# A nanobody interface with a bacterial GyrI-like protein

The target, a bacterial GyrI-like small molecule binding domain-containing protein, poses a problem of nonpolar fit. Much of the site consists of loops bearing hydrophobic side chains, which offer surface to bury but few directional interactions. A binder has to cover them while accommodating the polar backbone that runs between them.

Target sequence: MDTNQLPKMNMNASETGCCPSFNPEGWDNRAITFENKLFVKTKTRSIFHIPINMGSVFKRTMKNIEDAKASPSDSYLILSYDPSAWTSEHFIAIDKEVPNESTTTLTGKYQTKVFEGPYRDARKWVSQMAEHMKSSDKEMKKLYFFYTTCPKCLKYYGKNYVVAFAEVK

Starting nanobody (VHH) sequence: ELQLVESGGGLVQAGGSLTVSCAASGFTLSDYTMGWSRQAPGKERELVAAINTGGDTLYADTVKGRFTISRDNAKNTLYLQMNSLKPEDTAMYYCAKMVLEYWYGKLYWGQGTQVTVSG

In silico complex, binder last:
């Protein structure tokens, strides 16, 4: 896959009116390279690794991205990083600068793996991904999750997919 | 009616101790992750301590070793014991209840109790 490219998503197709359809085959066990890939960086607060203000933070941030017309037309990516039990960082892919938001870039190589199951398994998936990387003789720097399935889509489809993005040294 | 009522705030000298309480009504406190937050003038509200249903505790680095969160299930009351108080601990202290909605939580707050540390 070319630098900064993501698996294509049909951004105009949704059976729920919520998020785009997700096909795990395009995302599982891939090597993805970012080189100065552009993101809005935002933070949420957590208790015991559970975000507690996600709705309000994302509502403001997504509105600012929409007003700037900065959403990529053929892809959707939000990478979530959990540095502590008290805070999470979220990187929302954009194709141009967004006024009134913190814009940053990511550069690195990422190994992906798709997990299916309830959100409470996220801490188990952290351990499983770390073990997977170790068994592949790769050293993991940071671990991000892409939460692909909103609550409405989960209720409608009965499946929840999360893509791990392990940054490789 | 679901209520969280904080009490026990006041003026205390630096280096002193104070316990604040949160009486819960309309729900069983031990069924939820509970916490204490504080808001100093001109600052954003910050969570300083939390206790989950299993009794595990978390503390912000700024209060670790000085503050202790606990609960009394018979009284349906949450406590924050604050020792070795510093002027930087001056804030309105709020009791918080977390309710899970899918993968994220929503917090409900009490009215707060003022703690002022002088000296």
């Amino acid at each position: 896959m070319d630098t900064n490219q993501l698996p294509k998503m049909n951004m105009n197709a949704s059976e729920t009116g919520c998020c785009p359809s997700f096909n795990p085959e395009g995302w599982d066990n891939r090597a993805i390279t970012f080189e100065n890939k552009l993101f809005v960086k935002t933070k949420t607060r957590s208790i015991f690794h559970i975000p507690i203000n996600m709705g309000s933070v994302f509502k403001r941030t997504m509105k600012n991205i929409e007003d700037a017309k900065a959403s990529p037309s053929d892809s959707y990516l939000i990478l979530s990083y959990d540095p502590s039990a008290w805070t999470s960082e979220h990187f929302i892919a954009i194709d141009k600068e967004v006024p009134n938001e913190s814009t940053t870039t990511l550069t690195g190589k990422y190994q992906t793996k798709v997990f299916e199951g309830p959100y409470r398994d996220a801490r188990k998936w952290v351990s499983q991904m770390a073990e997977h990387m170790k068994s592949s003789d790769k050293e993991m720097k940071k671990l991000y999750f892409f939460y692909t399935t909103c609550p409405k889509c989960l209720k409608y489809y009965g499946k929840n997919y999360v893509v791990a993005f392990a940054e490789v040294k | 009616e679901l209520q969280l009522v904080e009490s026990g705030g006041g003026l205390v000298q630096a280096g002193g101790s104070l316990t604040v309480s949160c009486a819960a009504s309309g729900f069983t406190l031990s069924d939820y992750t509970m916490g204490w937050s504080r808001q100093a003038p001109g600052k954003e509200r910050e969570l300083v301590a939390a206790i989950n249903t299993g009794g595990d505790t978390l503390y912000a680095d700024t209060v670790k070793g000085r503050f202790t969160i606990s609960r009394d299930n018979a009284k349906n009351t949450l406590y924050l014991q604050m020792n070795s108080l510093k002027p930087e601990d001056t804030a309105m202290y709020y009791c918080a209840k977390m309710v899970l909605e899918y993968w994220y939580g929503k917090l409900y707050w009490g009215q707060g109790t003022q703690v002022t540390v002088s000296g």

Residues are numbered sequentially along each chain, without an antibody numbering scheme. Every structure and binding outcome described here is computed rather than measured. Each step makes one or more replacements in the parent sequence, meaning the best design up to that point, and is judged against it.

In the starting model, the binder's CDR2 and nearby residues cover target Phe48, Ala85 and Trp86. CDR3 lies along the target segment from Ile47 to Met54 and reaches target Tyr119 and Pro151. Binder Glu44, in the framework, forms a salt bridge with target Arg45.

## Contacts around target Pro51, Trp86 and Phe48

Step 1 introduces Gly105Lys in CDR3, where the glycine forms a main-chain hydrogen bond with the backbone of target Pro51. The result is a large predicted loss, and the parent sequence is kept. The variant cannot be placed reliably on the target. One inference is that the close approach of the two backbones leaves little room for a long, charged side chain.

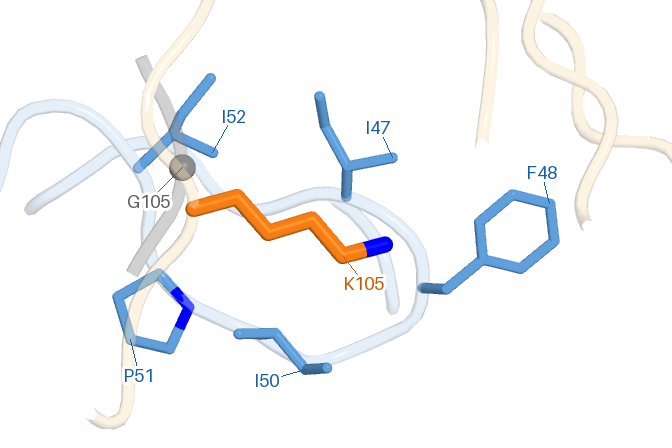
Gly105Lys beside target Ile47, Phe48, Ile50, Pro51 and Ile52, with the old side chain in gray, the new one in orange and target residues in blue. Each close-up shows one of several predicted models, with close polar atoms joined by dashes; a bond that most other predictions lack is treated as absent in the text.

Step 2, Tyr59Ile, changes a CDR2 residue whose backbone hydrogen-bonds to target Trp86. The modelled interface improves, and Ile59 enters the parent sequence. The isoleucine only grazes Trp86, without that hydrogen bond, but in CDR3 binder Tyr102 gains packing against target Thr149 and hydrogen bonds to the backbone of target Thr149 and Cys150. The benefit may therefore be indirect, arising from a shift in how the nanobody sits.

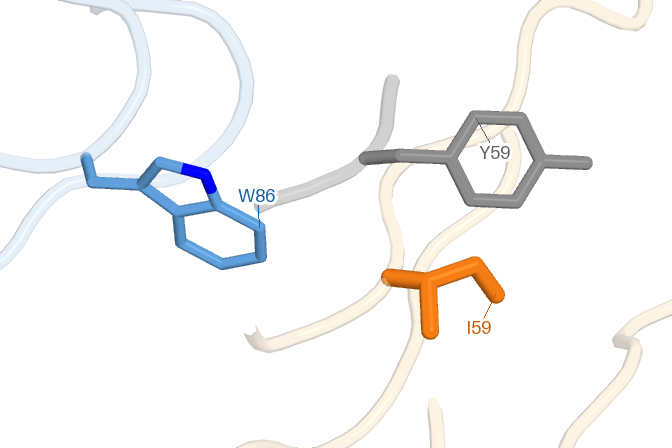
Tyr59Ile beside target Trp86.

In step 3, Ile51Pro replaces a CDR2 residue in marginal contact with target Phe48. This is predicted to impair binding severely and is discarded. No dependable binding mode emerges. Proline lacks an amide hydrogen and restricts the backbone, so it may distort the strand that presents binder Ala50 and Asn52 to Phe48.

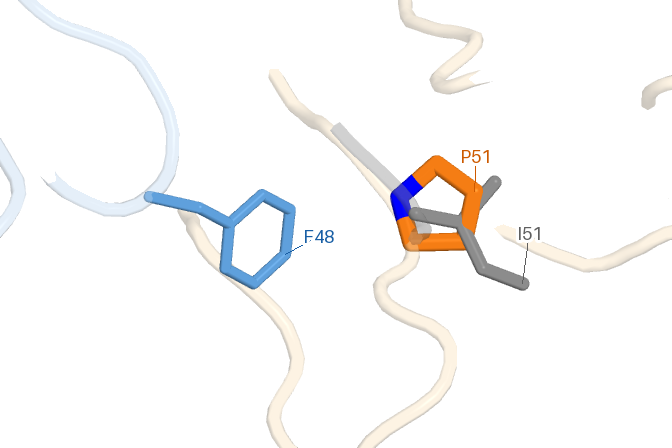
Ile51Pro near target Phe48, with the variant superimposed on the parent's pose.

## Along the target segment from Ile47 to Met54

Step 4 is Ile59Tyr + Met98Tyr. Binder Ile59 lies at the edge of target Trp86, while Met98, in CDR3, rests against target Ile50. The pair is predicted to be strongly deleterious and is not retained. The variant's placement is too uncertain to assign contacts. Restoring Tyr59 presumably gives up the earlier gain, and a rigid ring may fit poorly where flexible methionine sat, but this step cannot separate the two effects.

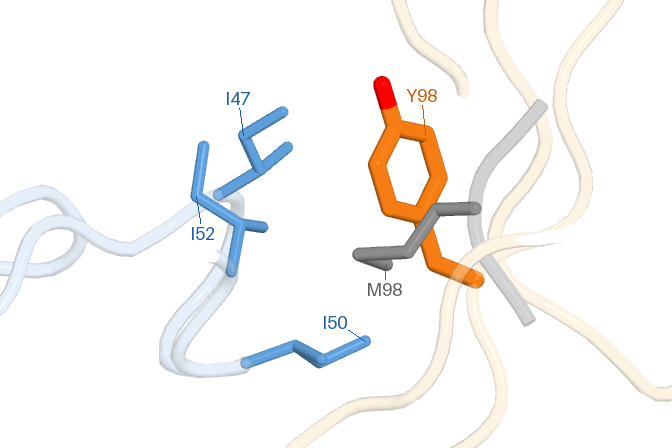
Met98Tyr with target Ile47, Ile50 and Ile52.

Step 5, Tyr104His + Gly105Asn, alters adjacent CDR3 residues. The tyrosine lies against target Pro51 and Met54, and the glycine makes the backbone hydrogen bond to Pro51. A large predicted loss follows, leaving the parent sequence in place. The model finds no well-defined complex. A smaller, more polar ring at 104 could cover the nonpolar patch less well, and asparagine could crowd position 105; either or both may be responsible.

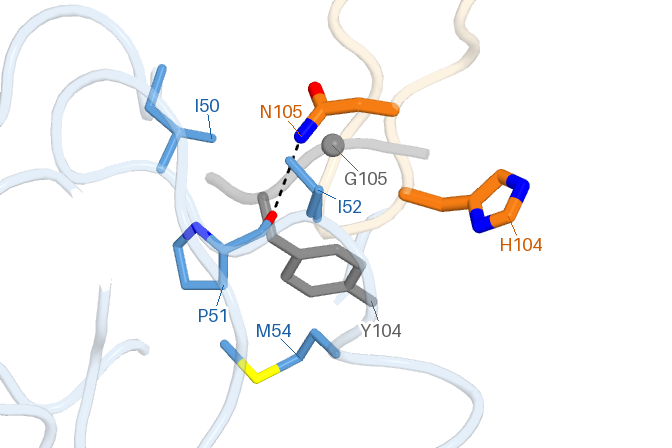
Tyr104His + Gly105Asn with target Ile50, Pro51, Ile52 and Met54.

In step 6, Asn52Ile replaces a CDR2 side chain that sits against target Phe48. The modelled interface deteriorates, so Asn52 stays. Isoleucine still contacts Phe48, but binder Thr33, in CDR1, loses its own packing on that residue. The branched side chain may disturb the arrangement around the ring, suggesting that added hydrophobicity cannot substitute for matching shape.

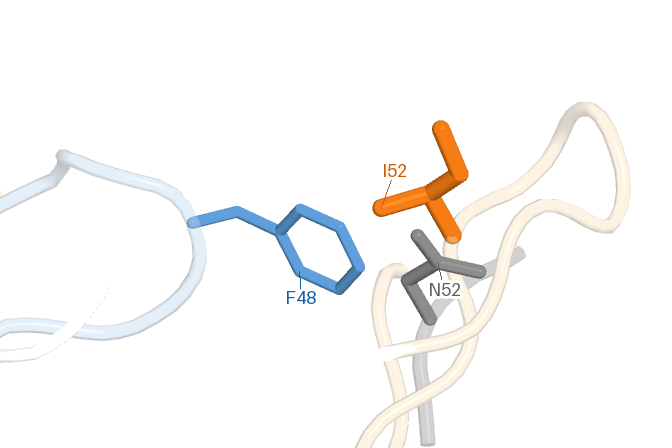
Asn52Ile beside target Phe48.

Step 7 applies Met98Gln to the CDR3 methionine that contacts target Ile50. It is predicted to improve binding, and Gln98 is carried forward. Glutamine lies against the same isoleucine, so the contacts do not explain the gain. An amide of similar length and flexibility might simply suit a partly exposed position better.

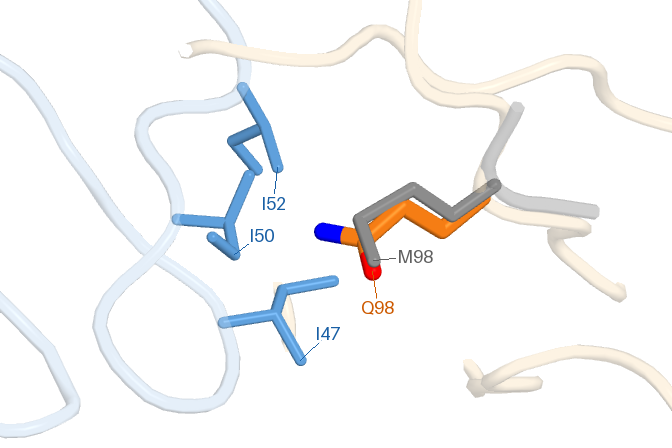
Met98Gln with target Ile47, Ile50 and Ile52.

Step 8, Lys106Arg, exchanges one positive side chain for another at a CDR3 position that only brushes target Ile52. The replacement is predicted to be neutral, and the parent sequence keeps lysine. Arginine remains just as peripheral, which probably explains the indifference. A hydrogen bond from the backbone of binder Arg45 to target Arg45 disappears with no evident net cost.

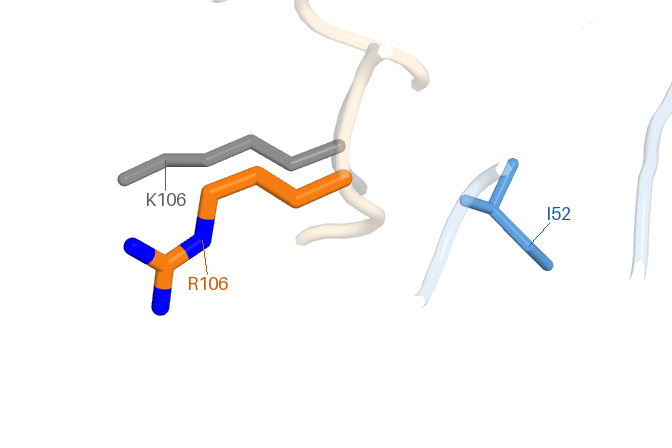
Lys106Arg beside target Ile52.

Step 9 combines Leu29Val + Gly105Ser. Leu29, in CDR1, has no persistent contact with the target, whereas Gly105 pairs with the backbone of target Pro51. The outcome is a predicted gain, and both replacements join the parent sequence. Ser105 preserves the main-chain hydrogen bond and adds one from its hydroxyl to the Pro51 backbone. Val29 makes no lasting target contact, and binder Gln98 loses its packing against target Ile50. The serine's new bond is a plausible cause, although a contribution from Val29 cannot be excluded.

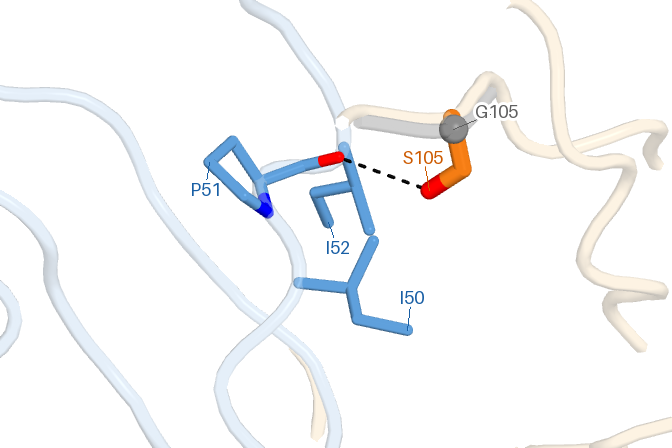
Gly105Ser with target Ile50, Pro51 and Ile52.

In step 10, Gln98Tyr replaces a glutamine that now only skims target Ile47, Ile50 and Ile52. The modelled interface deteriorates sharply, and Gln98 is retained. The variant has no trustworthy orientation on the target. Because tyrosine is introduced alone here, the result supports the inference that position 98 accommodates a slender, flexible chain better than a bulky ring.

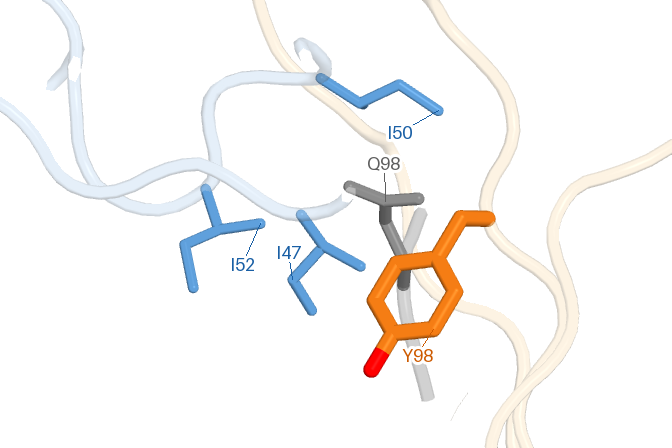
Gln98Tyr with target Ile47, Ile50 and Ile52.

## The CDR3 aromatic residues and the CDR2 flank

Step 11 is Ile59Ala + Tyr102Phe. Binder Ile59 has only slight contact with target Trp86. Tyr102 nestles against target Tyr119, Thr149, Cys150 and Pro151, and hydrogen-bonds to the backbone of Thr149 and Cys150. Together the replacements are predicted to be deleterious, and neither is kept. Phe102 still meets Tyr119 and Pro151 but loses the packing and hydrogen bonds at Thr149 and Cys150. Ala59 remains marginal, and binder Ala60 loses its packing against Trp86. Removal of the hydroxyl is a likely contributor, though the smaller residue at 59 may also matter.

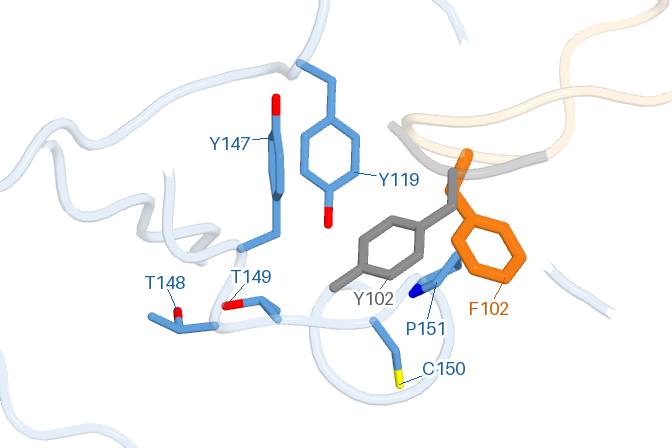
Tyr102Phe with target Tyr119 and the segment from Tyr147 to Pro151.

Step 12, Ile59Tyr + Tyr104Asp, changes the isoleucine bordering target Trp86 and the tyrosine covering target Pro51 and Met54. The predicted loss is large, so the parent sequence stands. Asp104 still contacts Pro51 and Met54 and adds a hydrogen bond to the backbone of target Gly55. Tyr59 scarcely reaches Trp86, and binder Ala60 no longer rests on it. Binder Trp103 trades target Pro51 and His90 for Cys150 and Pro151, while binder Gln98 gains packing against target Ile47. The new contacts evidently do not compensate. A charge beside nonpolar residues, the shifted tryptophan and the return of Tyr59 are all possible causes.

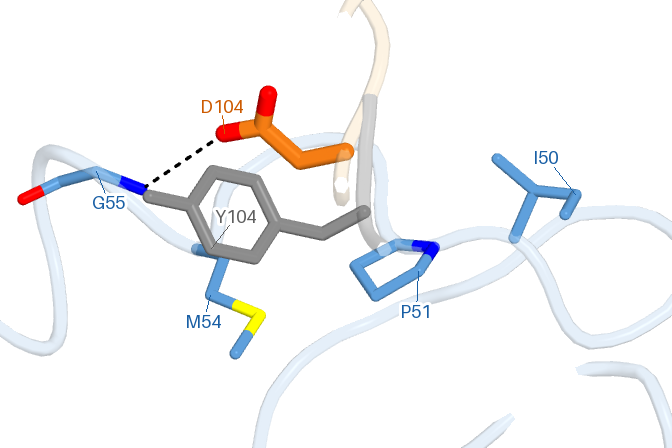
Tyr104Asp with target Ile50, Pro51, Met54 and Gly55.

Step 13 makes Asn52Ile + Thr57Gln in CDR2, where Asn52 lies against target Phe48 and Thr57 touches it lightly. The combination is predicted to impair binding greatly and is set aside. Its contacts cannot be read with any confidence. Ile52 is already unfavorable alone in step 6; Gln57 may add to the penalty, but the parent sequence also differs between the two steps.

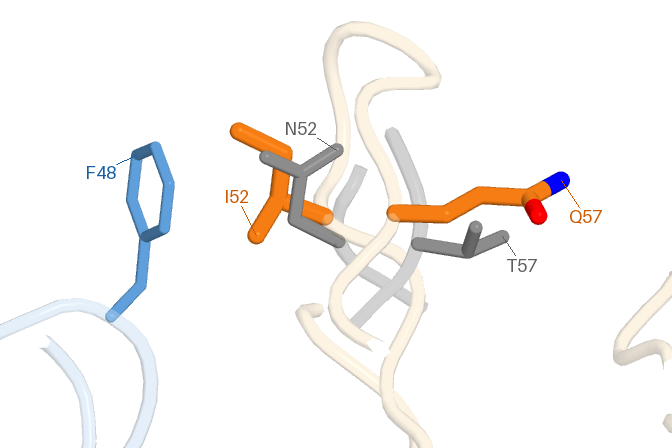
Asn52Ile + Thr57Gln around target Phe48.

In step 14, Tyr104Leu removes the CDR3 ring that covers target Pro51 and Met54. This is predicted to be highly deleterious, and Tyr104 remains. The model does not settle on a reliable complex. Since leucine is also hydrophobic, the position probably depends on something more particular to tyrosine, such as the flat aromatic face that pairs well with proline and methionine.

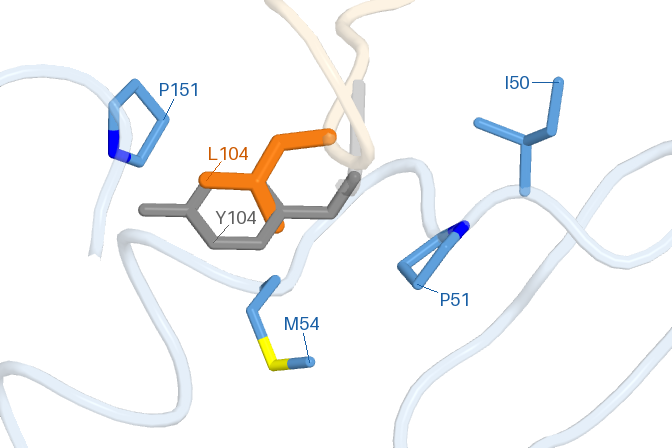
Tyr104Leu with target Ile50, Pro51, Met54 and Pro151.

Step 15, Tyr102Leu, replaces the CDR3 tyrosine that adjoins target Tyr119 and Pro151 and bonds to the backbone of target Thr149 and Cys150. It produces a large predicted loss and is not adopted. No credible binding geometry is obtained. Leucine lacks both the hydroxyl and the ring, and the milder loss in the Phe102 variant hints that the ring has value of its own.

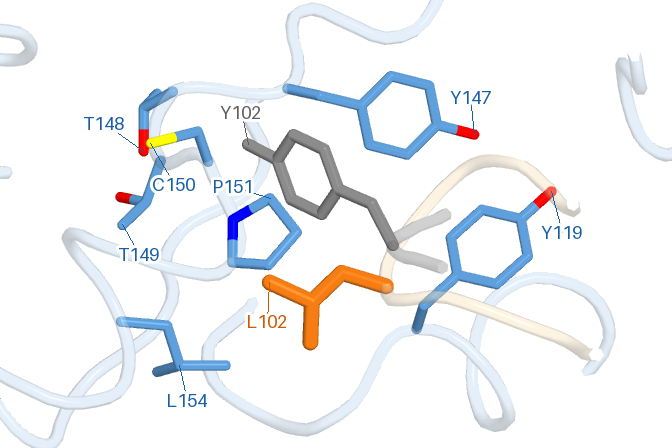
Tyr102Leu with target Tyr119, Leu154 and the segment from Tyr147 to Pro151.

In step 16, Trp103Leu changes the CDR3 residue surrounded by target Pro51, Met54, His90, Tyr119 and Tyr147. The modelled interface deteriorates severely, and the parent sequence keeps tryptophan. The variant's position on the target is unresolved. The broad indole bridges loop, helix and strand residues, a span that leucine is probably too small to cover.

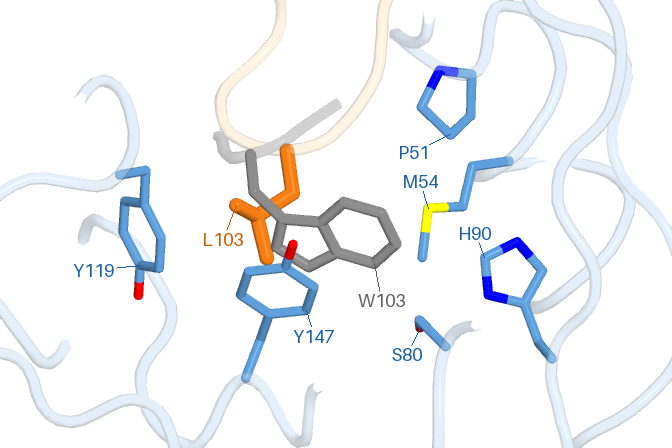
Trp103Leu with target Pro51, Met54, Ser80, His90, Tyr119 and Tyr147.

## The interface as a whole

The best design is the one reached in step 9, carrying Leu29Val + Tyr59Ile + Met98Gln + Gly105Ser. It represents a large predicted gain over the starting nanobody, and its interface is modelled with moderate confidence.

Final sequence: ELQLVESGGGLVQAGGSLTVSCAASGFTVSDYTMGWSRQAPGKERELVAAINTGGDTLIADTVKGRFTISRDNAKNTLYLQMNSLKPEDTAMYYCAKQVLEYWYSKLYWGQGTQVTVSG

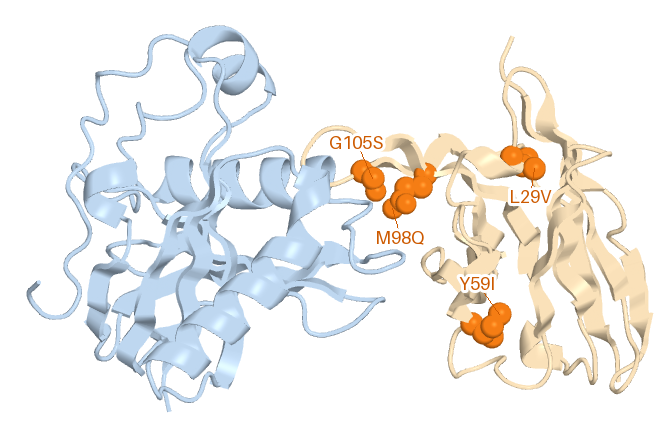
The whole final complex, with the target in pale blue, the binder in pale orange and side chains that differ from the start as orange spheres.

The predictions favor a binder built around an aromatic run in CDR3. Tyr102 offers a ring and hydrogen bonds to the target backbone at Thr149 and Cys150, Trp103 spans the site between target Pro51 and Tyr147, and Tyr104 covers target Pro51 and Met54. Beside them, position 105 favors a small residue that can approach the Pro51 backbone, with serine, tested only alongside Val29, supplying an extra hydrogen bond. Binder Leu100 and Leu107 cover the target's loop isoleucines, and binder Leu47, Leu58 and Ala60 meet target Trp86, although none of these is varied here.

Around this core, the models prefer glutamine at binder position 98, isoleucine at 59 and the original asparagine at 52, next to target Phe48. They disfavor leucine in place of any of the aromatics at 102 to 104, lysine at 105, tyrosine at 98, proline at 51 and isoleucine at 52. Overall, the predictions favor fitted aromatic surfaces and hydroxyls that reach the target backbone over hydrophobic bulk alone.